The starting design was an 89-residue helical minibinder that lay across several loops of its target, with the loop between its third and fourth helices reaching onto the target's strands. That target was a bacterial NADH:ubiquinone oxidoreductase intermediate-associated protein 30 domain-containing protein, possibly just one domain of it. All structures and binding effects here are model predictions, not experimental findings.

Target sequence: MTIRRRIPLTGTWTVVNDGVMGGRSTSTVQEDPTGTIVFAGDVSLENNGGFASVRLPIAESDLSAFGGLRLRLRGDGNRYQIRLRTDDRFDGIAYSARFQTTGDWETVEIPYAAFEPTFRGVRPRGAPPLDPSRIRQLGFLIADEQAGPFRLEVADLSAYVVNTAPH

Starting binder: MKTDEEYVKLLLKLAKKKGLPKPMKAYANSMVPLVKKYLKKYDKDDPEKIADAARSEFWEKYQVDDAEPSAQVIDELIESLAYEMIKEQ

The predicted pose of the binder on its target:
Amino acid sequence: MTIRRRIPLTGTWTVVNDGVMGGRSTSTVQEDPTGTIVFAGDVSLENNGGFASVRLPIAESDLSAFGGLRLRLRGDGNRYQIRLRTDDRFDGIAYSARFQTTGDWETVEIPYAAFEPTFRGVRPRGAPPLDPSRIRQLGFLIADEQAGPFRLEVADLSAYVVNTAPH
Amino acid sequence: MKTDEEYVKLLLKLAKKKGLPKPMKAYANSMVPLVKKYLKKYDKDDPEKIADAARSEFWEKYQVDDAEPSAQVIDELIESLAYEMIKEQ
Repeated sequence: MTIRRRIPLTGTWTVVNDGVMGGRSTSTVQEDPTGTIVFAGDVSLENNGGFASVRLPIAESDLSAFGGLRLRLRGDGNRYQIRLRTDDRFDGIAYSARFQTTGDWETVEIPYAAFEPTFRGVRPRGAPPLDPSRIRQLGFLIADEQAGPFRLEVADLSAYVVNTAPH
Repeated sequence: MKTDEEYVKLLLKLAKKKGLPKPMKAYANSMVPLVKKYLKKYDKDDPEKIADAARSEFWEKYQVDDAEPSAQVIDELIESLAYEMIKEQ
């Protein structure tokens, strides 16, 4: 039995690409009529670039009763990251998990424990684990030197917990 | 006592050795006053504290994302500048 709480993907997304430091990657995020979010663009490695990302502030809510995040998505064979932040700062610790996509609609489940902290390009020593009671920002990112067009469709995002029968 | 222009030249020389692109001049011009600001504000004998404060303001002000391939080099340049300025106090 899986208990889930939907995390709305509606709101004002901010595009944060490599252009600030001279990169040439582009991206957009759009909502289709079914409520599916489409993160798409083109990653360029030119000028020491190589990433595209989008960020969404999410309403303050306590997700600590759940064990992870579940996505219903369709990618393009590229590897993506989902990123979480536990403050409202632009420059804070990002908790990141990578997921491979296949080109087909699929469900991806990512436990909270799989999220790794990153801060200014490195894993910070002594960083606390992700605190799911304090998630304030959500993001998607493509990097890992994956140049070229990309497209990720996300139809649903939820916090989930599996109620396994005790043994 | 180095001038601001001399610090910028030093920083650009270090950035070139680390392989950063030519547009680094604008970042160097921004880093020098930031480090000087926190040199004045904090104990001059603690370059890591000065560098940490300058880094935080730089990353937030310029909206630099954690995924930037040059992220670590940016932080190293700010730290080097803080150590250099303290050495010349």

The binder's Asp65 and Asp66 met the target's Arg55 and Arg83. Its third helix rested against target Phe90, Asp91 and Arg120, while several side chains gathered around target Met21. Each step edited the binder and was compared with the baseline, the best design up to that point.

The first step changed isoleucine 74 to tyrosine, in the fourth helix, where the isoleucine had packed against target Met21. The variant showed sharply reduced predicted binding. The model could not place it reliably, perhaps because the larger ring did not fit beside the methionine.

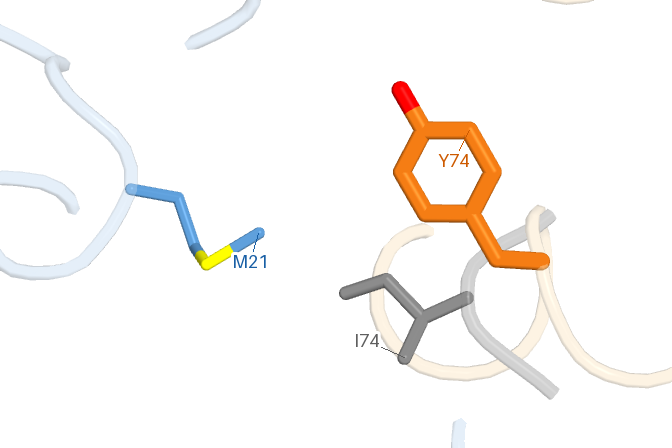
Isoleucine 74 to tyrosine near target Met21, overlaid on the baseline pose, with the old side chain gray, the new one orange and target residues blue. In every panel, a dashed line is a polar contact in that particular model; the discussion ignores those that don't recur across predictions.

Next came tryptophan 59 to tyrosine and glutamate 60 to phenylalanine, in the third helix. The tryptophan had lain against target Asp91 and Arg120, and the glutamate had hydrogen-bonded to the backbone of target Phe90 and Asp91. The computed verdict was strongly detrimental. No dependable pose emerged, and either ring could have been responsible.

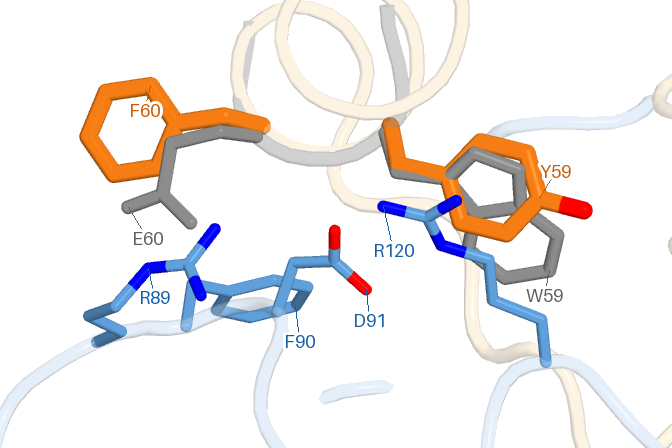
Tryptophan 59 to tyrosine and glutamate 60 to phenylalanine, overlaid on the baseline pose near target Phe90, Asp91 and Arg120.

The third step paired tyrosine 27 to leucine, in the second helix, with glutamate 68 to aspartate, in the interface loop. Both old residues had touched target Met21; the tyrosine also hydrogen-bonded to the target's Val20 backbone, and the glutamate leaned on its Phe51. The variant was predicted to bind better and became the baseline. Leu27 packed against Val20, Asp68 kept Phe51, and binder Leu20 now reached Met21. Smaller side chains may have let this greasy patch settle, though neither edit was tested alone.

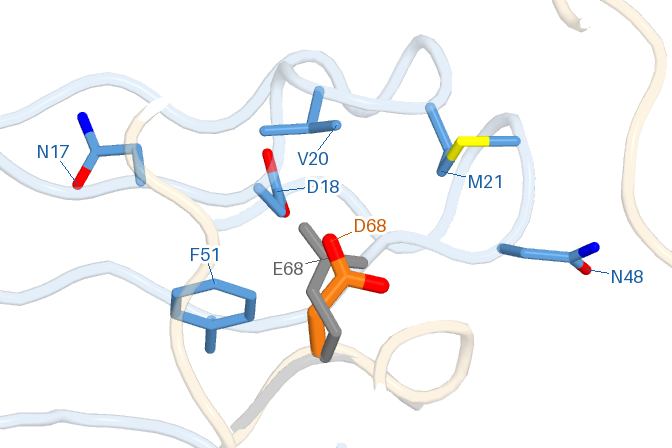
Glutamate 68 to aspartate, with target Val20, Met21, Asn48 and Phe51.

Tryptophan 59 to phenylalanine followed, at the spot against target Asp91 and Arg120. This variant showed improved binding in the model and was carried forward. Phenylalanine kept both partners, and binder Gln72 picked up target Val122, although binder Arg55 lost a salt bridge to Asp91. A compact ring apparently sufficed, but the contacts did not clearly explain the gain.

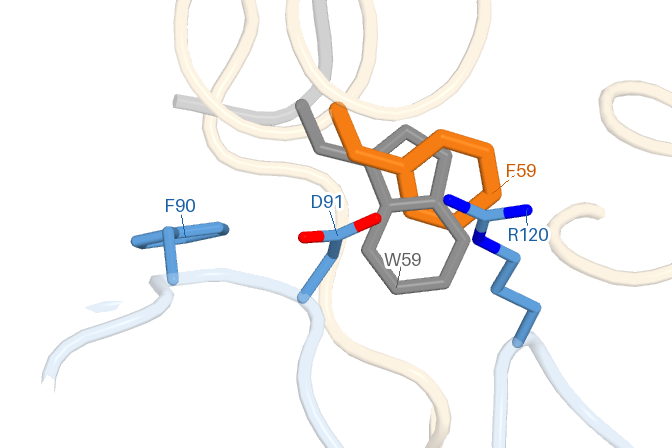
Tryptophan 59 to phenylalanine, with target Phe90, Asp91 and Arg120.

The fifth step changed proline 23 to lysine, at a loop position that only grazed target Met21. The predicted effect was inconsequential, and the baseline stood. Lysine hardly reached Met21 either, and its charge probably stayed in solvent.

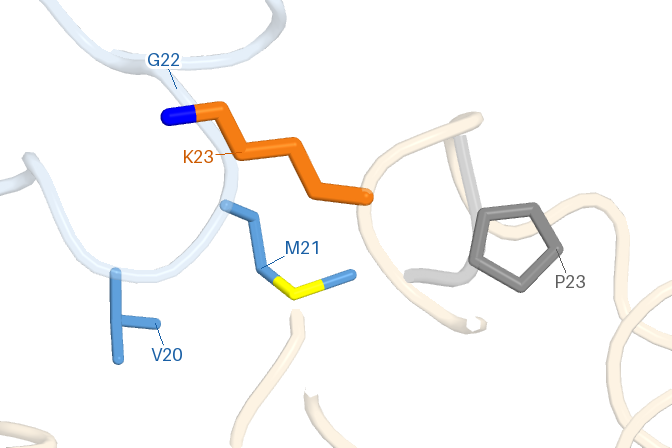
Proline 23 to lysine near target Val20, Met21 and Gly22, with the old binder laid onto the new pose.

Then came aspartate 65 to lysine. This loop residue had formed salt bridges with target Arg55 and Arg83 and rested on target Val16 and Phe51. The variant was a far worse predicted binder than the baseline, with no trustworthy pose. Reversing the charge likely turned attraction to the arginines into repulsion.

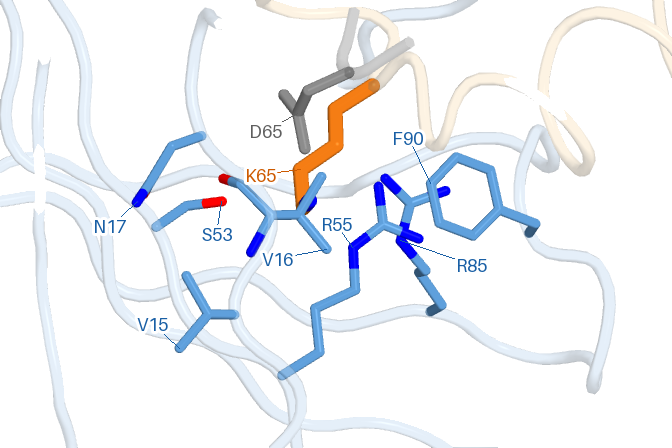
Aspartate 65 to lysine, overlaid on the baseline pose near target Val16, Arg55 and Arg85.

The seventh step combined proline 69 to tyrosine with aspartate 75 to glutamate. The loop proline had touched target Asn48, and the aspartate, in the fourth helix, had formed a salt bridge with target Arg120. Modelled binding fell steeply, and the binder's placement became uncertain. Losing the proline's rigidity or lengthening the acid could each have disturbed the fit.

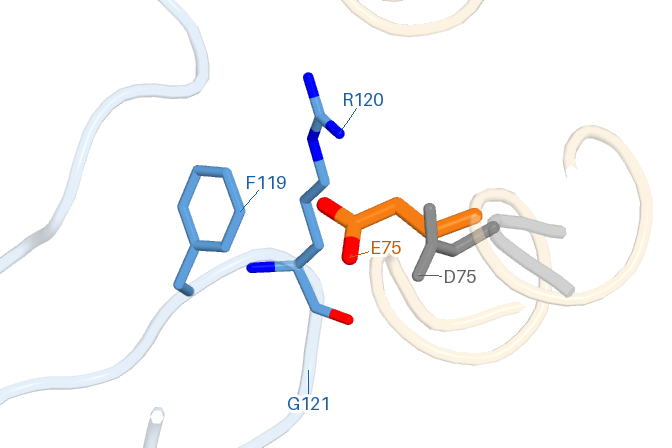
Aspartate 75 to glutamate, overlaid on the baseline pose near target Phe119, Arg120 and Gly121.

Valine 64 to methionine altered a loop residue that sat against target Val20. The computed verdict was detrimental. Methionine reached both Val20 and Met21, but binder Leu27 lost its hold on Val20, suggesting that the longer chain crowded a neighbor.

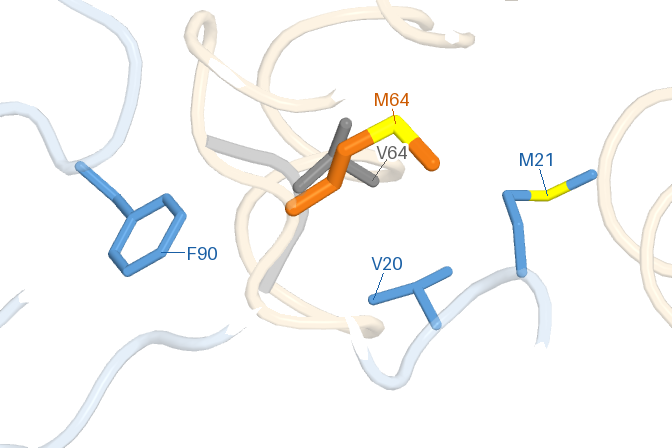
Valine 64 to methionine, with target Val20, Met21 and Phe90.

The ninth step changed leucine 20 to methionine, at a loop position touching target Met21. The variant was predicted to bind about as well as the baseline and was not kept. Methionine made the same contact, so the two similar nonpolar chains seemed interchangeable.

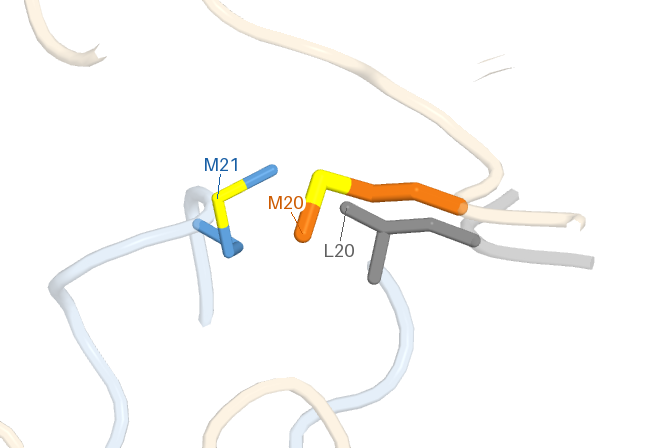
Leucine 20 to methionine, with target Met21.

Proline 23 to glutamate came with alanine 71 to histidine. The proline had brushed target Met21, and the alanine, in the fourth helix, had brushed target Arg120 and Gly121. The variant showed greatly reduced predicted binding. Glu23 found no lasting partner, while His71 pressed against Arg120, and contacts with target Asn48 and Val122 disappeared. The histidine may have shifted the helix, though the glutamate could have shared the blame.

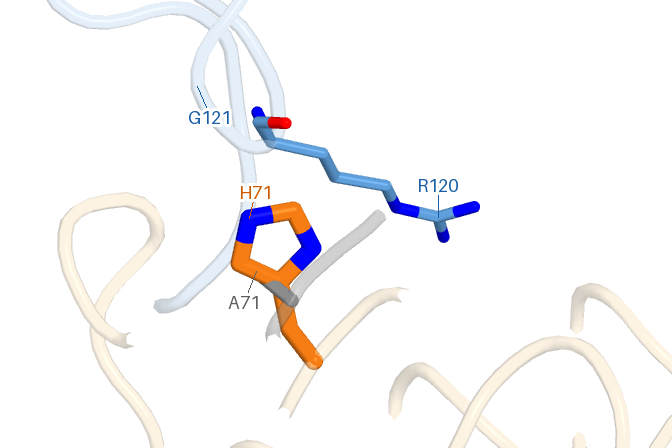
Alanine 71 to histidine, with target Arg120 and Gly121.

The eleventh step made two edits, valine 64 to isoleucine and alanine 71 to isoleucine, beside target Val20 and Arg120 respectively. The model judged the pair detrimental. Ile64 kept Val20 and Ile71 packed against Arg120, but binder Leu20 and Leu27 came away from target Met21 and Val20. Added bulk again seemed to displace existing packing.

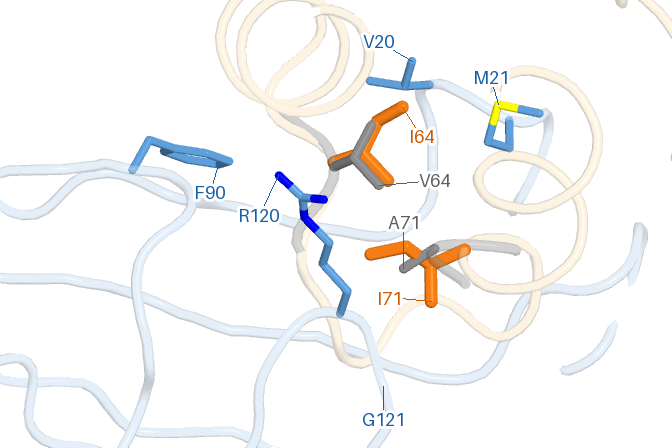
Valine 64 to isoleucine and alanine 71 to isoleucine, with target Val20, Met21, Arg120 and Gly121.

Aspartate 65 to tryptophan was then joined by aspartate 75 to glutamine. The first acid had paired with target Arg55 and Arg83, the second with target Arg120. The variant was a much worse binder in the prediction, which gave no reliable arrangement. Stripping two negative charges from an arginine-rich interface was a likely cause, though tryptophan's size may also have mattered.

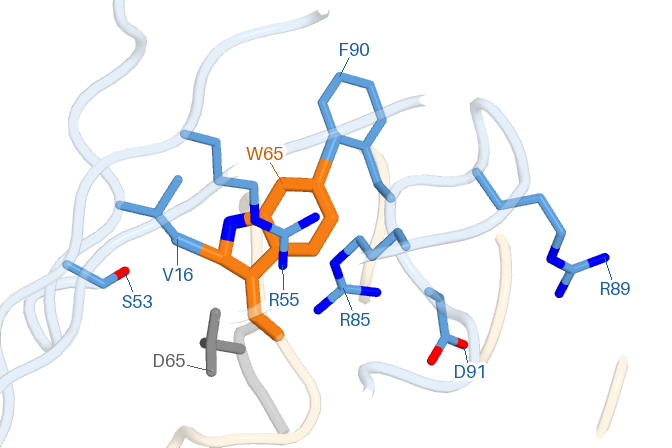
Aspartate 65 to tryptophan, overlaid on the baseline pose near target Val16, Arg55, Arg85 and Phe90.

The thirteenth step changed leucine 20 to tryptophan and serine 56 to asparagine. The leucine had touched target Met21, and the third-helix serine had hydrogen-bonded to target Asp91. The variant showed reduced computed binding. Trp20 kept Met21 and Asn56 bonded to the target backbone at Phe90 and Asp91, but binder Asp52 lost its salt bridge to target Arg120 and Asp66 its hydrogen bond to target Thr118. The larger residues may have nudged those acids out of position.

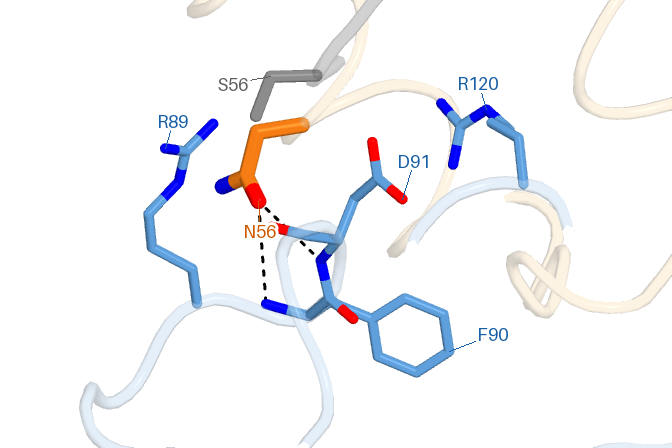
Serine 56 to asparagine, with target Arg89, Phe90, Asp91 and Arg120.

Next were lysine 22 to arginine, in a loop skimming target Met21, and alanine 71 to glycine, at the edge of target Arg120 and Gly121. The predicted verdict was severely detrimental. Arg22 sat near target Arg24, Gly71 made no stable contact, and packing on target Val20 and Leu141 was lost. Charge repulsion and a helix loosened by glycine were both plausible causes.

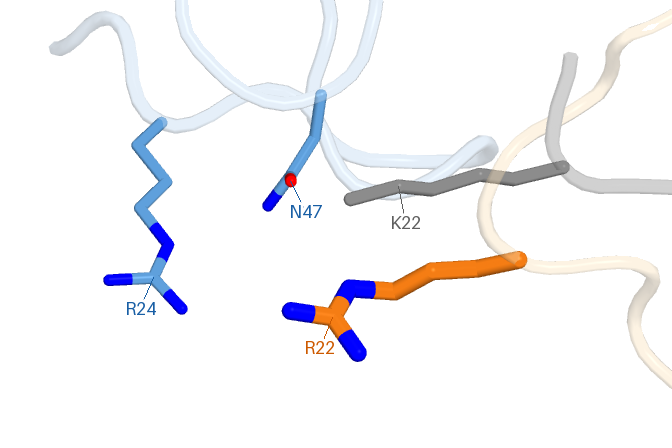
Lysine 22 to arginine, with target Arg24 and Asn47.

The fifteenth step combined proline 23 to leucine with arginine 55 to glutamine. The proline had scarcely met target Met21, while the binder's arginine, in the third helix, had lain against the like-charged target Arg120. The variant was a better predicted binder and became the baseline. Leu23 packed against Met21, and Gln55 hydrogen-bonded to Arg120. Added nonpolar contact and relief of repulsion could both have helped, but their shares could not be separated.

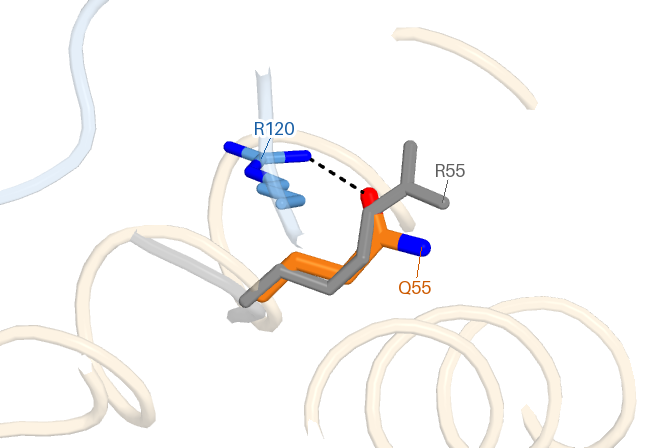
Arginine 55 to glutamine, with target Arg120.

Lysine 22 to methionine was tried with serine 70 to lysine, in the fourth helix. Both old residues had lightly touched target Met21, and the serine also skirted target Val20 and Asn48. The variant showed much weaker modelled binding. Met22 had no consistent partner, while Lys70 hydrogen-bonded to the target backbone at Met21, Asn47 and Asn48. Binder Leu20 and Val64 lost their usual partners, so the long lysine may have rearranged the patch at a net cost.

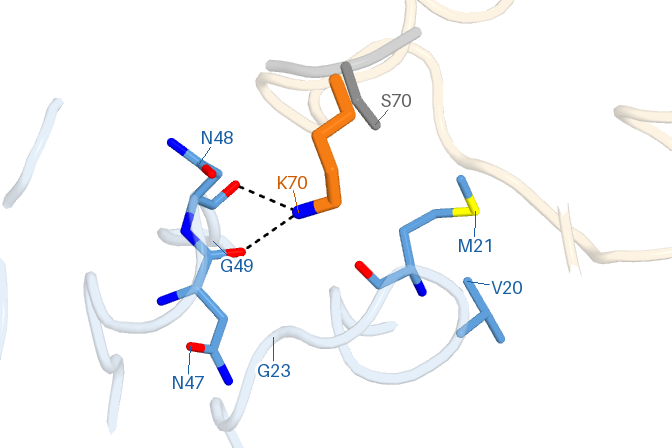
Serine 70 to lysine, with target Val20, Met21, Asn47 and Asn48.

The seventeenth step changed serine 56 to lysine and aspartate 66 to tryptophan. The serine had bonded to target Asp91. The loop aspartate had formed salt bridges with target Arg83 and Arg85 and hydrogen bonds with target Thr118 and Gly121. The computed verdict was heavily detrimental, with no credible pose. Tryptophan could not have reproduced that charged network, although the lysine may also have contributed.

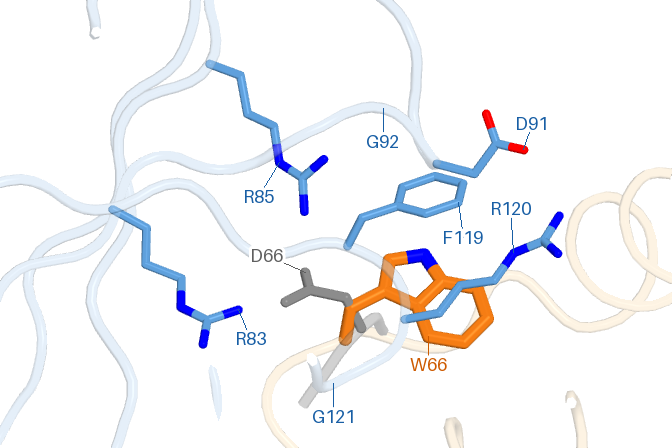
Aspartate 66 to tryptophan, overlaid on the baseline pose near target Arg83, Arg85, Phe119 and Arg120.

The best design was therefore the one from the fifteenth step, with a confidently modelled interface and far better predicted binding than the start. It carried proline 23 to leucine, tyrosine 27 to leucine, arginine 55 to glutamine, tryptophan 59 to phenylalanine and glutamate 68 to aspartate.

Final binder: MKTDEEYVKLLLKLAKKKGLPKLMKALANSMVPLVKKYLKKYDKDDPEKIADAAQSEFFEKYQVDDADPSAQVIDELIESLAYEMIKEQ

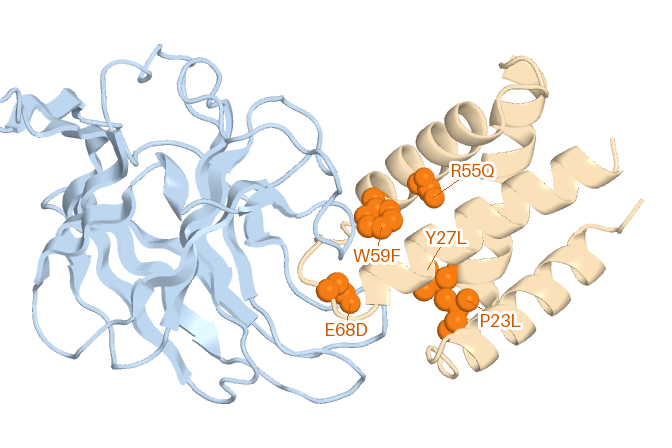
The whole final complex, with the target pale blue, the binder pale orange and side chains that differ from the start as orange spheres.

The predictions favored a binder that answered this target's arginines with short acids: Asp65 and Asp66 at target Arg55, Arg83 and Arg85, and Asp52 and Asp75 at target Arg120. They favored a neutral polar residue at binder position 55, serine at 56 and phenylalanine at 59, around target Asp91 and Arg120. Near target Val20 and Met21, they preferred modest nonpolar side chains, with leucine or methionine at binder position 20, leucine at 23 and 27, and valine at 64. Binder Ala67 and Asp68 covered target Phe51.

They disfavored positive charge facing the arginines, replacing the loop aspartates, and extra bulk at binder positions 64, 70, 71 and 74. Much of that evidence came from paired edits, so it was firmest for Phe59, Val64, Asp65 and Ile74. New contacts alone were a poor guide, since several variants gained them while giving up established packing.